Designing a minibinder against TATA-box-binding protein

The binder covers a broad beta-sheet face of TATA-box-binding protein, along with the loops that border it. The strands offer valine, leucine and phenylalanine side chains interspersed with asparagine and threonine, while the loops add further phenylalanines and several charged residues.

Target sequence: MASTKIENIVISASLHKEIPLEKAARRLPNTEYNPEQFPGLVLRLNEKKGERVTALIFASGNIVLTGTKSEDEVQKAVNMVVKELKKIGIKITKRPTWRVENMVASGSLGMKLNLNKLAFKLETAEYEPEQFPGMVYHVPNSTITFLLFGTGKIVCTGGKKESQIKKAVRELKKKLEKLQ

The starting binder, 63 residues in four helices: NKKEEKYLKYYKKLVGDRTFDTFLKFLKEEMKEQGIYDEKKLEEYEKIAIIILAPKYLKLLEQ

Predicted complex (target, then binder):
Amino acid sequence: MASTKIENIVISASLHKEIPLEKAARRLPNTEYNPEQFPGLVLRLNEKKGERVTALIFASGNIVLTGTKSEDEVQKAVNMVVKELKKIGIKITKRPTWRVENMVASGSLGMKLNLNKLAFKLETAEYEPEQFPGMVYHVPNSTITFLLFGTGKIVCTGGKKESQIKKAVRELKKKLEKLQ
Amino acid sequence: NKKEEKYLKYYKKLVGDRTFDTFLKFLKEEMKEQGIYDEKKLEEYEKIAIIILAPKYLKLLEQ
Repeated sequence: MASTKIENIVISASLHKEIPLEKAARRLPNTEYNPEQFPGLVLRLNEKKGERVTALIFASGNIVLTGTKSEDEVQKAVNMVVKELKKIGIKITKRPTWRVENMVASGSLGMKLNLNKLAFKLETAEYEPEQFPGMVYHVPNSTITFLLFGTGKIVCTGGKKESQIKKAVRELKKKLEKLQ
Repeated sequence: NKKEEKYLKYYKKLVGDRTFDTFLKFLKEEMKEQGIYDEKKLEEYEKIAIIILAPKYLKLLEQ
């Protein structure tokens, strides 16, 4: 049986307001700001073991947020960013907008794969075992890319929704069963 | 490229700790199946995987 779980969701968001990053770095203890190396402010949220959520906040008010596993968690994390900024006198008055930029899942197809054989039969697959022991498969007409191992383990990236990923995994398993 | 190397630690953040941990587990299982035990190859494979798993993050980081 094929199995998958969501490992990470990356989103972009807008606070619809310019953010004074130097002020935020001085006044919030859970930040890192080194503009010579990276123009964004790193804000750490929910520092539980294995559940770190990080917001990269840019002066424009754009955010890149990573480390969540569900859209509910994304919304909560965006709300936490707003709350942290409010603590230091930065009031966000427009409702933040956000969208999923990438969703990553991992799992197993429940069968071993002959990567050499599959790479020969798949047009959008890349398999160079001397350089990398897994096969990279770009799903045609999709945002999804699979990383496939001979053990049948997979990592799926480029997803926009959990349902898209689940459908892609089911179709991948069916396709590979027919080709091998 | 030079920008991808400069931002590599941020690409790794966007990939996410859980993703990377699971990837490493799967990678090590596969390396064992293929008879690959060289630790230097592990480091090389990690860099390749970050690029594979971090599609087009450069534009996100240059906002």

All structures and outcomes here are computed, so they are plausible predictions that no measurement has confirmed. Each step mutates the template, meaning the best design so far, and is compared with it.

Step 1. What does Ile52Val do in the binder's third helix?

Prediction: Binding is essentially unchanged, and the template is kept. Ile52 touches target Phe132 and Val136, whereas valine, one carbon smaller, reaches only Val136. The lost contact seems dispensable, perhaps because other binder residues also cover Phe132.

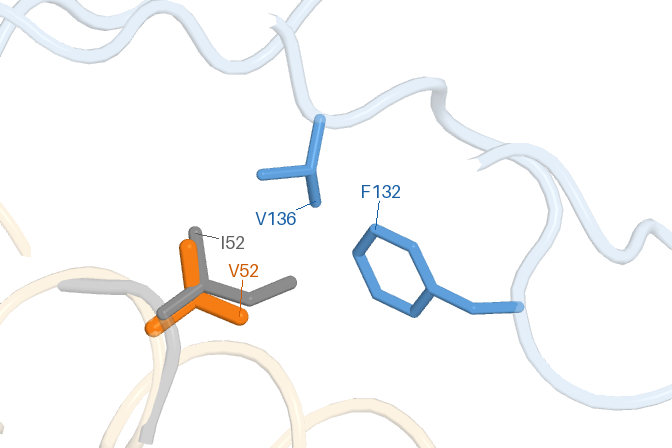
Ile52Val is shown beside target Phe132 and Val136, with the old side chain gray, the new one orange and target residues blue. Dashes in these pictures mark polar contacts in a single prediction; the text counts only contacts that most of the models share.

Step 2. What happens with Tyr7Ile in the first helix and Arg18Ser in the second?

Prediction: The pair is harmful and is not kept. In the template, Tyr7 rests against target Phe38, while Arg18 hydrogen-bonds to the backbone of target Glu7 and Gly67 and lies along Lys69. The variant cannot be placed reliably on the target, so its contacts are unknown, and neither mutation can be blamed alone.

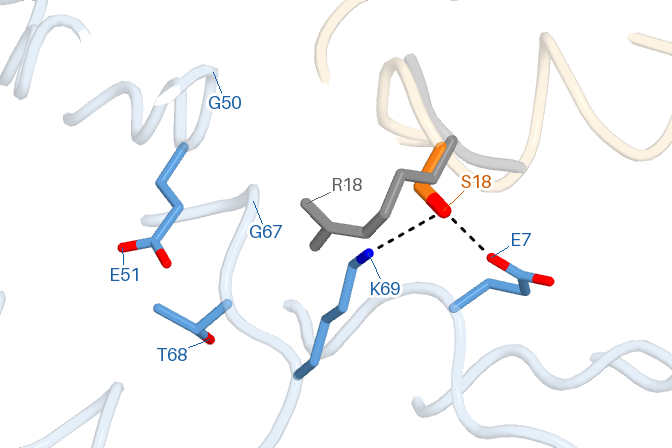
Arg18Ser is shown with target residues including Glu7, Gly67 and Lys69.

Step 3. How do Arg18Leu and Glu30Met, both in the second helix, affect the design?

Prediction: Binding is greatly reduced, and the template stays. Arg18 and Glu30 both hydrogen-bond to the target's backbone, Glu30 doing so at Gly150 and Thr151 while touching Pro133 and Phe149. Leucine and methionine side chains cannot replace those bonds. That may explain the loss, though the variant has no dependable modelled position to check.

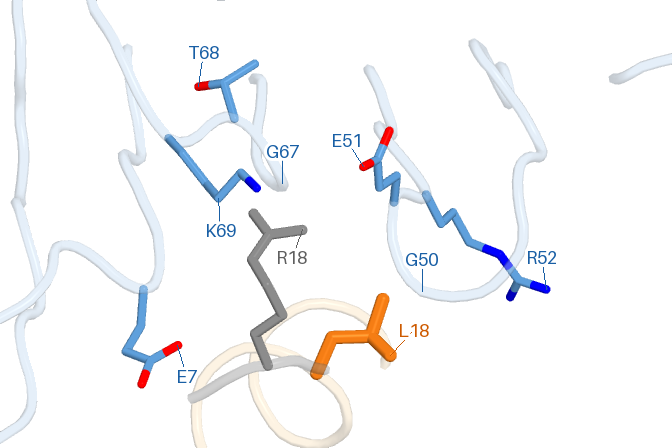
Arg18Leu is overlaid on the template's pose, near target Glu7, Gly67 and Lys69.

Step 4. What follows from Val15Asn in the first helix with Thr19Met in the second?

Prediction: This is a poorer predicted binder and is set aside. Val15 makes a backbone hydrogen bond to target Asn8, and Thr19 sits against target Val104. Added polarity at one position or added bulk at the other could disturb the fit, but the variant's placement is too uncertain to tell.

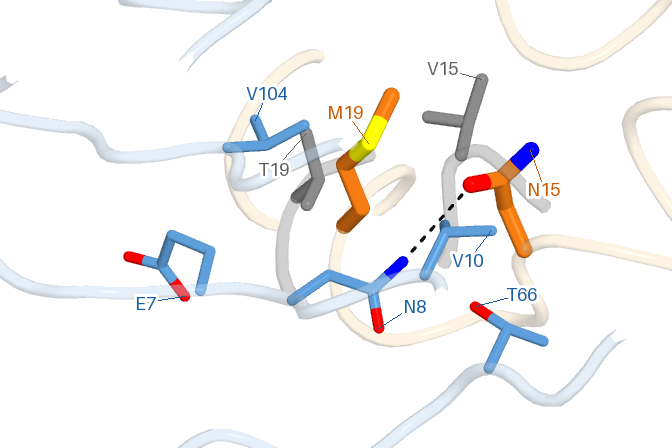
Val15Asn and Thr19Met are shown with target residues including Asn8 and Val104.

Step 5. What is the effect of Leu61Ile in the fourth helix?

Prediction: The mutation is harmless but is not carried forward. Both side chains meet target Phe38, suggesting that this hydrophobic contact tolerates a change in branching.

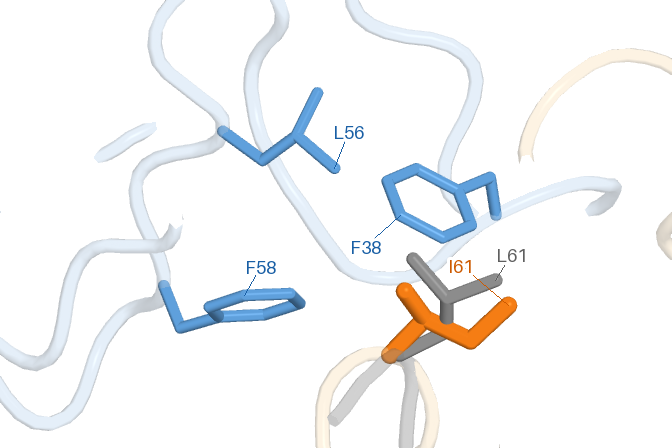
Leu61Ile is shown with target Phe38, Leu56 and Phe58.

Step 6. What does Tyr45Leu do in the third helix?

Prediction: It is very harmful, so tyrosine stays. Tyr45 lies across Gln131, Phe132 and Pro133 of a target loop, and with leucine no reliable complex emerges. Aromatic rings pair well with phenylalanine and proline, and the shorter, branched leucine probably cannot cover the same surface.

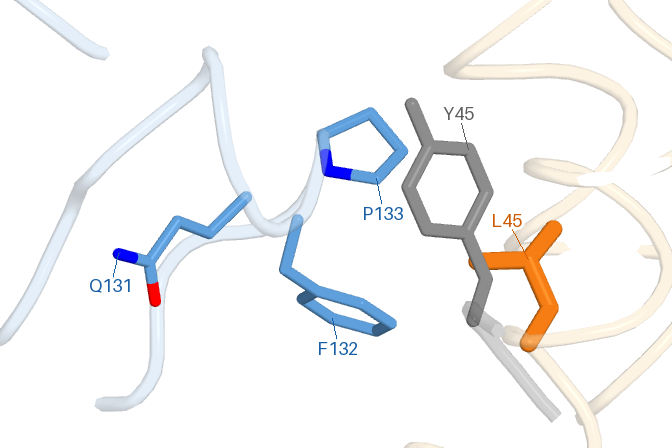
Tyr45Leu is overlaid on the template's pose, beside target Gln131, Phe132 and Pro133.

Step 7. What does Tyr10Phe do in the first helix?

Prediction: Binding is greatly improved, and this variant becomes the template. The mutation removes only a hydroxyl group, and either ring contacts target Phe38. Elsewhere, binder Asp17 gains a hydrogen bond to the backbone of target Arg52. These small differences do not readily explain so large a gain.

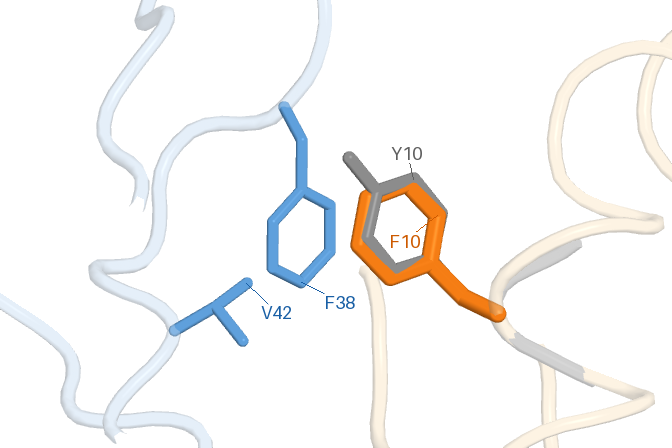
Tyr10Phe is shown with target Phe38 and Val42.

Step 8. How does the design respond to Tyr57Arg in the fourth helix?

Prediction: Binding is reduced, and the template is kept. Tyr57 leans on target Asn102 and hydrogen-bonds to it. Arginine instead forms a salt bridge with target Glu101, but also approaches the positively charged target Arg99. Binder Pro55 gains contact with Asn102, while binder Glu30 and Gln34 no longer nestle against target Pro133. The salt bridge apparently does not make up for the repulsion and lost contacts.

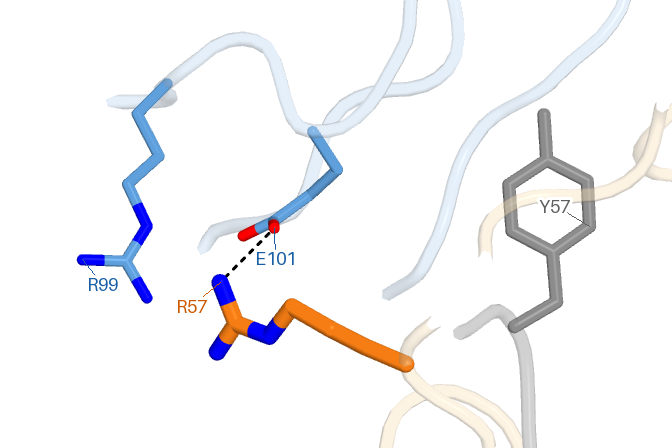
Tyr57Arg is shown near target Arg99 and Glu101, with the old binder overlaid on the new pose.

Step 9. What happens with Thr19Ser in the second helix and Ile36Ala in the following loop?

Prediction: The result is a much poorer predicted binder and is dropped. Thr19 contacts target Val104, while Ile36 only grazes target Pro133. Both mutations remove nonpolar atoms, and the variant cannot be positioned with confidence. Losing threonine's methyl group may matter, but so may a change in the binder's own loop.

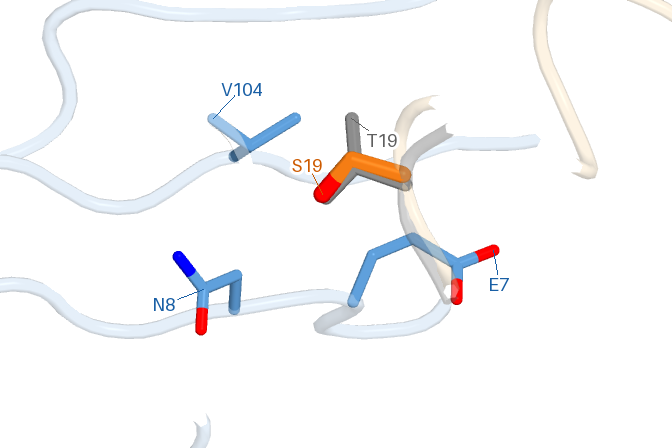
Thr19Ser is shown with target Glu7, Asn8 and Val104.

Step 10. What comes of Lys13Ile in the first helix together with Arg18Ser?

Prediction: The pair is helpful, and both join Phe10 in the new template. Lys13 sits near the like-charged target Arg44 and makes a backbone hydrogen bond to target Thr66, whereas isoleucine rests on target Thr54. Arg18 lies against another positive residue, target Lys69. Serine replaces arginine's bonds to the target backbone with hydrogen bonds to Glu7 and Lys69.

Binder Leu14 and Thr22 also gain packing against target Val64 and Glu7 respectively, while binder Asp17 loses its hold on target Gly50 and the Arg52 backbone. Relief of charge repulsion is a plausible reason for the gain, but neither mutation is isolated. Arg18Ser was also part of the harmful pair in step 2, on a different template.

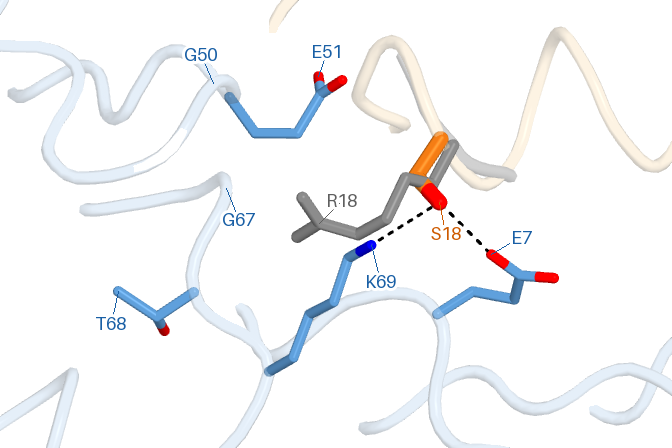
Arg18Ser is shown among target residues including Glu7, Gly50 and Lys69.

Step 11. What does Tyr57Arg do on this template?

Prediction: It is very harmful and is not adopted. Here Tyr57 contacts target Val10 as well as Asn102, to which it still hydrogen-bonds. The arginine variant finds no trustworthy placement, possibly because a flexible, charged chain cannot stand in for the ring.

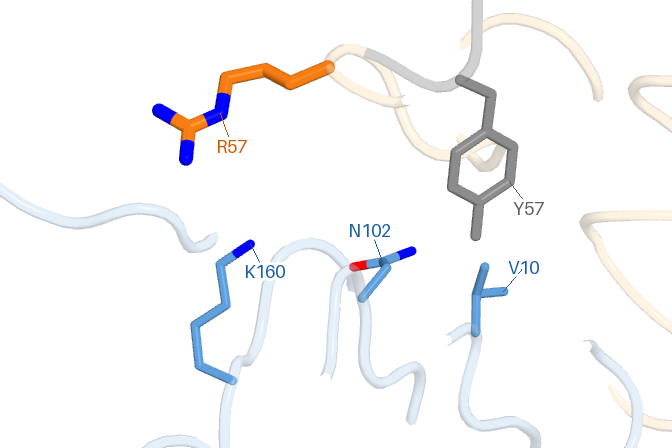
Tyr57Arg is overlaid on the template's pose, with target Val10, Asn102 and Lys160.

Step 12. What is the effect of Phe10Glu in the first helix?

Prediction: Binding is about unchanged, and phenylalanine is retained. Glutamate still touches target Phe38, presumably through its methylene groups. Since a charged residue serves about as well here, greater hydrophobicity is not a sufficient explanation for step 7.

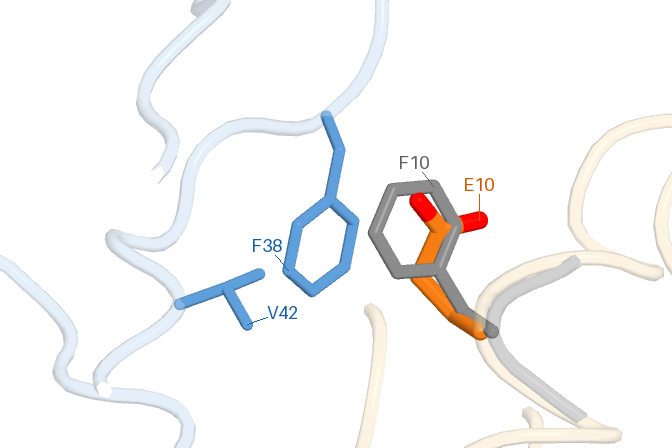
Phe10Glu is shown with target Phe38 and Val42.

Step 13. What happens when Phe20Val in the second helix accompanies Tyr57Arg?

Prediction: Binding is sharply reduced, and the template stays. Position 20 has no lasting target contact before or after, so any effect there may act through the binder's fold. Arg57 gives up tyrosine's contacts with target Val10 and Asn102 and finds no stable partner. Binder Leu14 loses packing against target Val64 and Thr66, as does binder Phe23 against target Phe132. New contacts from binder Leu27 to Phe132 and binder Glu33 to target Thr151 seem not to compensate.

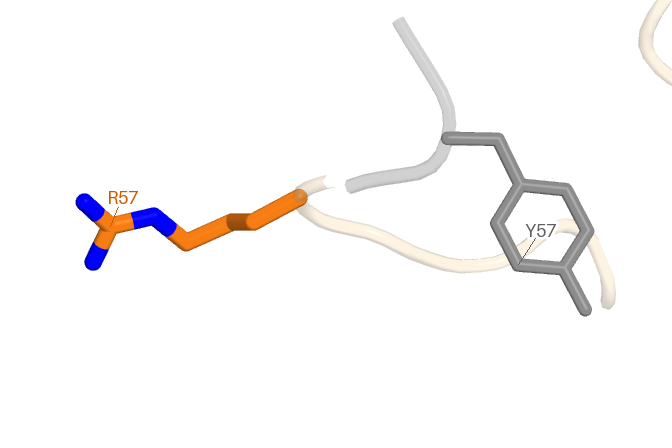
Tyr57Arg is shown with the old binder overlaid on the new pose and no target residue near enough to draw.

Step 14. How does Leu53Ser in the third helix affect the design?

Prediction: It is harmful, so leucine stays. Leu53 touches target Val155 and makes a backbone hydrogen bond to target Thr157, and serine maintains neither. Binder Phe23 and Leu27 also lose contact with target Phe149, although binder Glu30 gains one with target Pro133. Leucine probably supports a wider hydrophobic cluster that a small polar residue cannot.

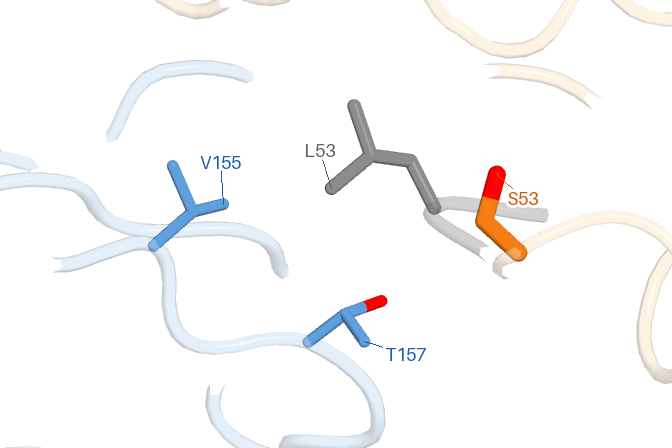
Leu53Ser is shown with target Val155 and Thr157.

Step 15. What follows from Asp17Pro in the second helix combined with Tyr57Arg?

Prediction: This is a far poorer predicted binder and is not kept. Asp17 forms a salt bridge with target Arg52, which uncharged proline merely brushes. Arg57 holds no steady contact in place of those with target Val10 and Asn102. Binder Leu58 takes over from Leu60 against target Glu101, binder Leu14 leaves target Val64, and binder Gln34 loses its hydrogen bond to the backbone of target Pro133. Tyr57Arg alone is already very harmful on this template, so proline's share is unclear.

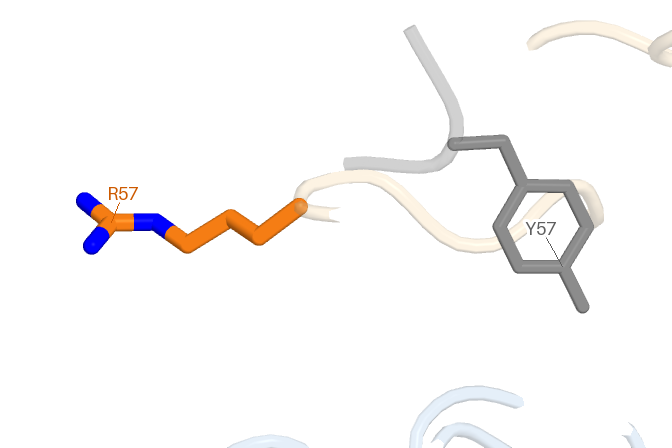
Tyr57Arg is shown with the old binder superimposed on the new pose, without any target residue in drawing range.

The best design is the template from step 10. It carries Tyr10Phe, Lys13Ile and Arg18Ser and is a far better predicted binder than the start.

Final sequence: NKKEEKYLKFYKILVGDSTFDTFLKFLKEEMKEQGIYDEKKLEEYEKIAIIILAPKYLKLLEQ

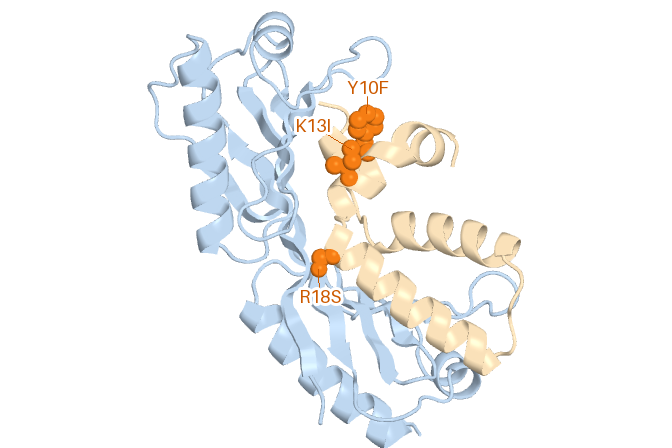
The whole final complex is shown with the target pale blue, the binder pale orange and the mutated side chains as orange spheres.

The predictions favor a binder that covers this target's sheet and loops with large hydrophobic and aromatic side chains. The clearest cases are binder Tyr45 against the target's Gln131 to Pro133 loop, Leu53 against target Val155, and Tyr57, with its ring and hydroxyl, against target Val10 and Asn102. Binder Leu14, Phe23 and Phe26 also make broad modelled contacts, though they were never varied. Position 52 tolerates valine and position 61 isoleucine, while position 10 prefers phenylalanine to tyrosine and also accepts glutamate.

Near target Arg44 and Lys69, the predictions favor nonpolar Ile13 together with small, hydrogen-bonding Ser18 over two positive residues. Keeping binder Thr19 and Glu30 looks prudent, although that evidence comes only from paired mutations. The changes they most directly discourage are leucine at 45, serine at 53 and arginine at 57.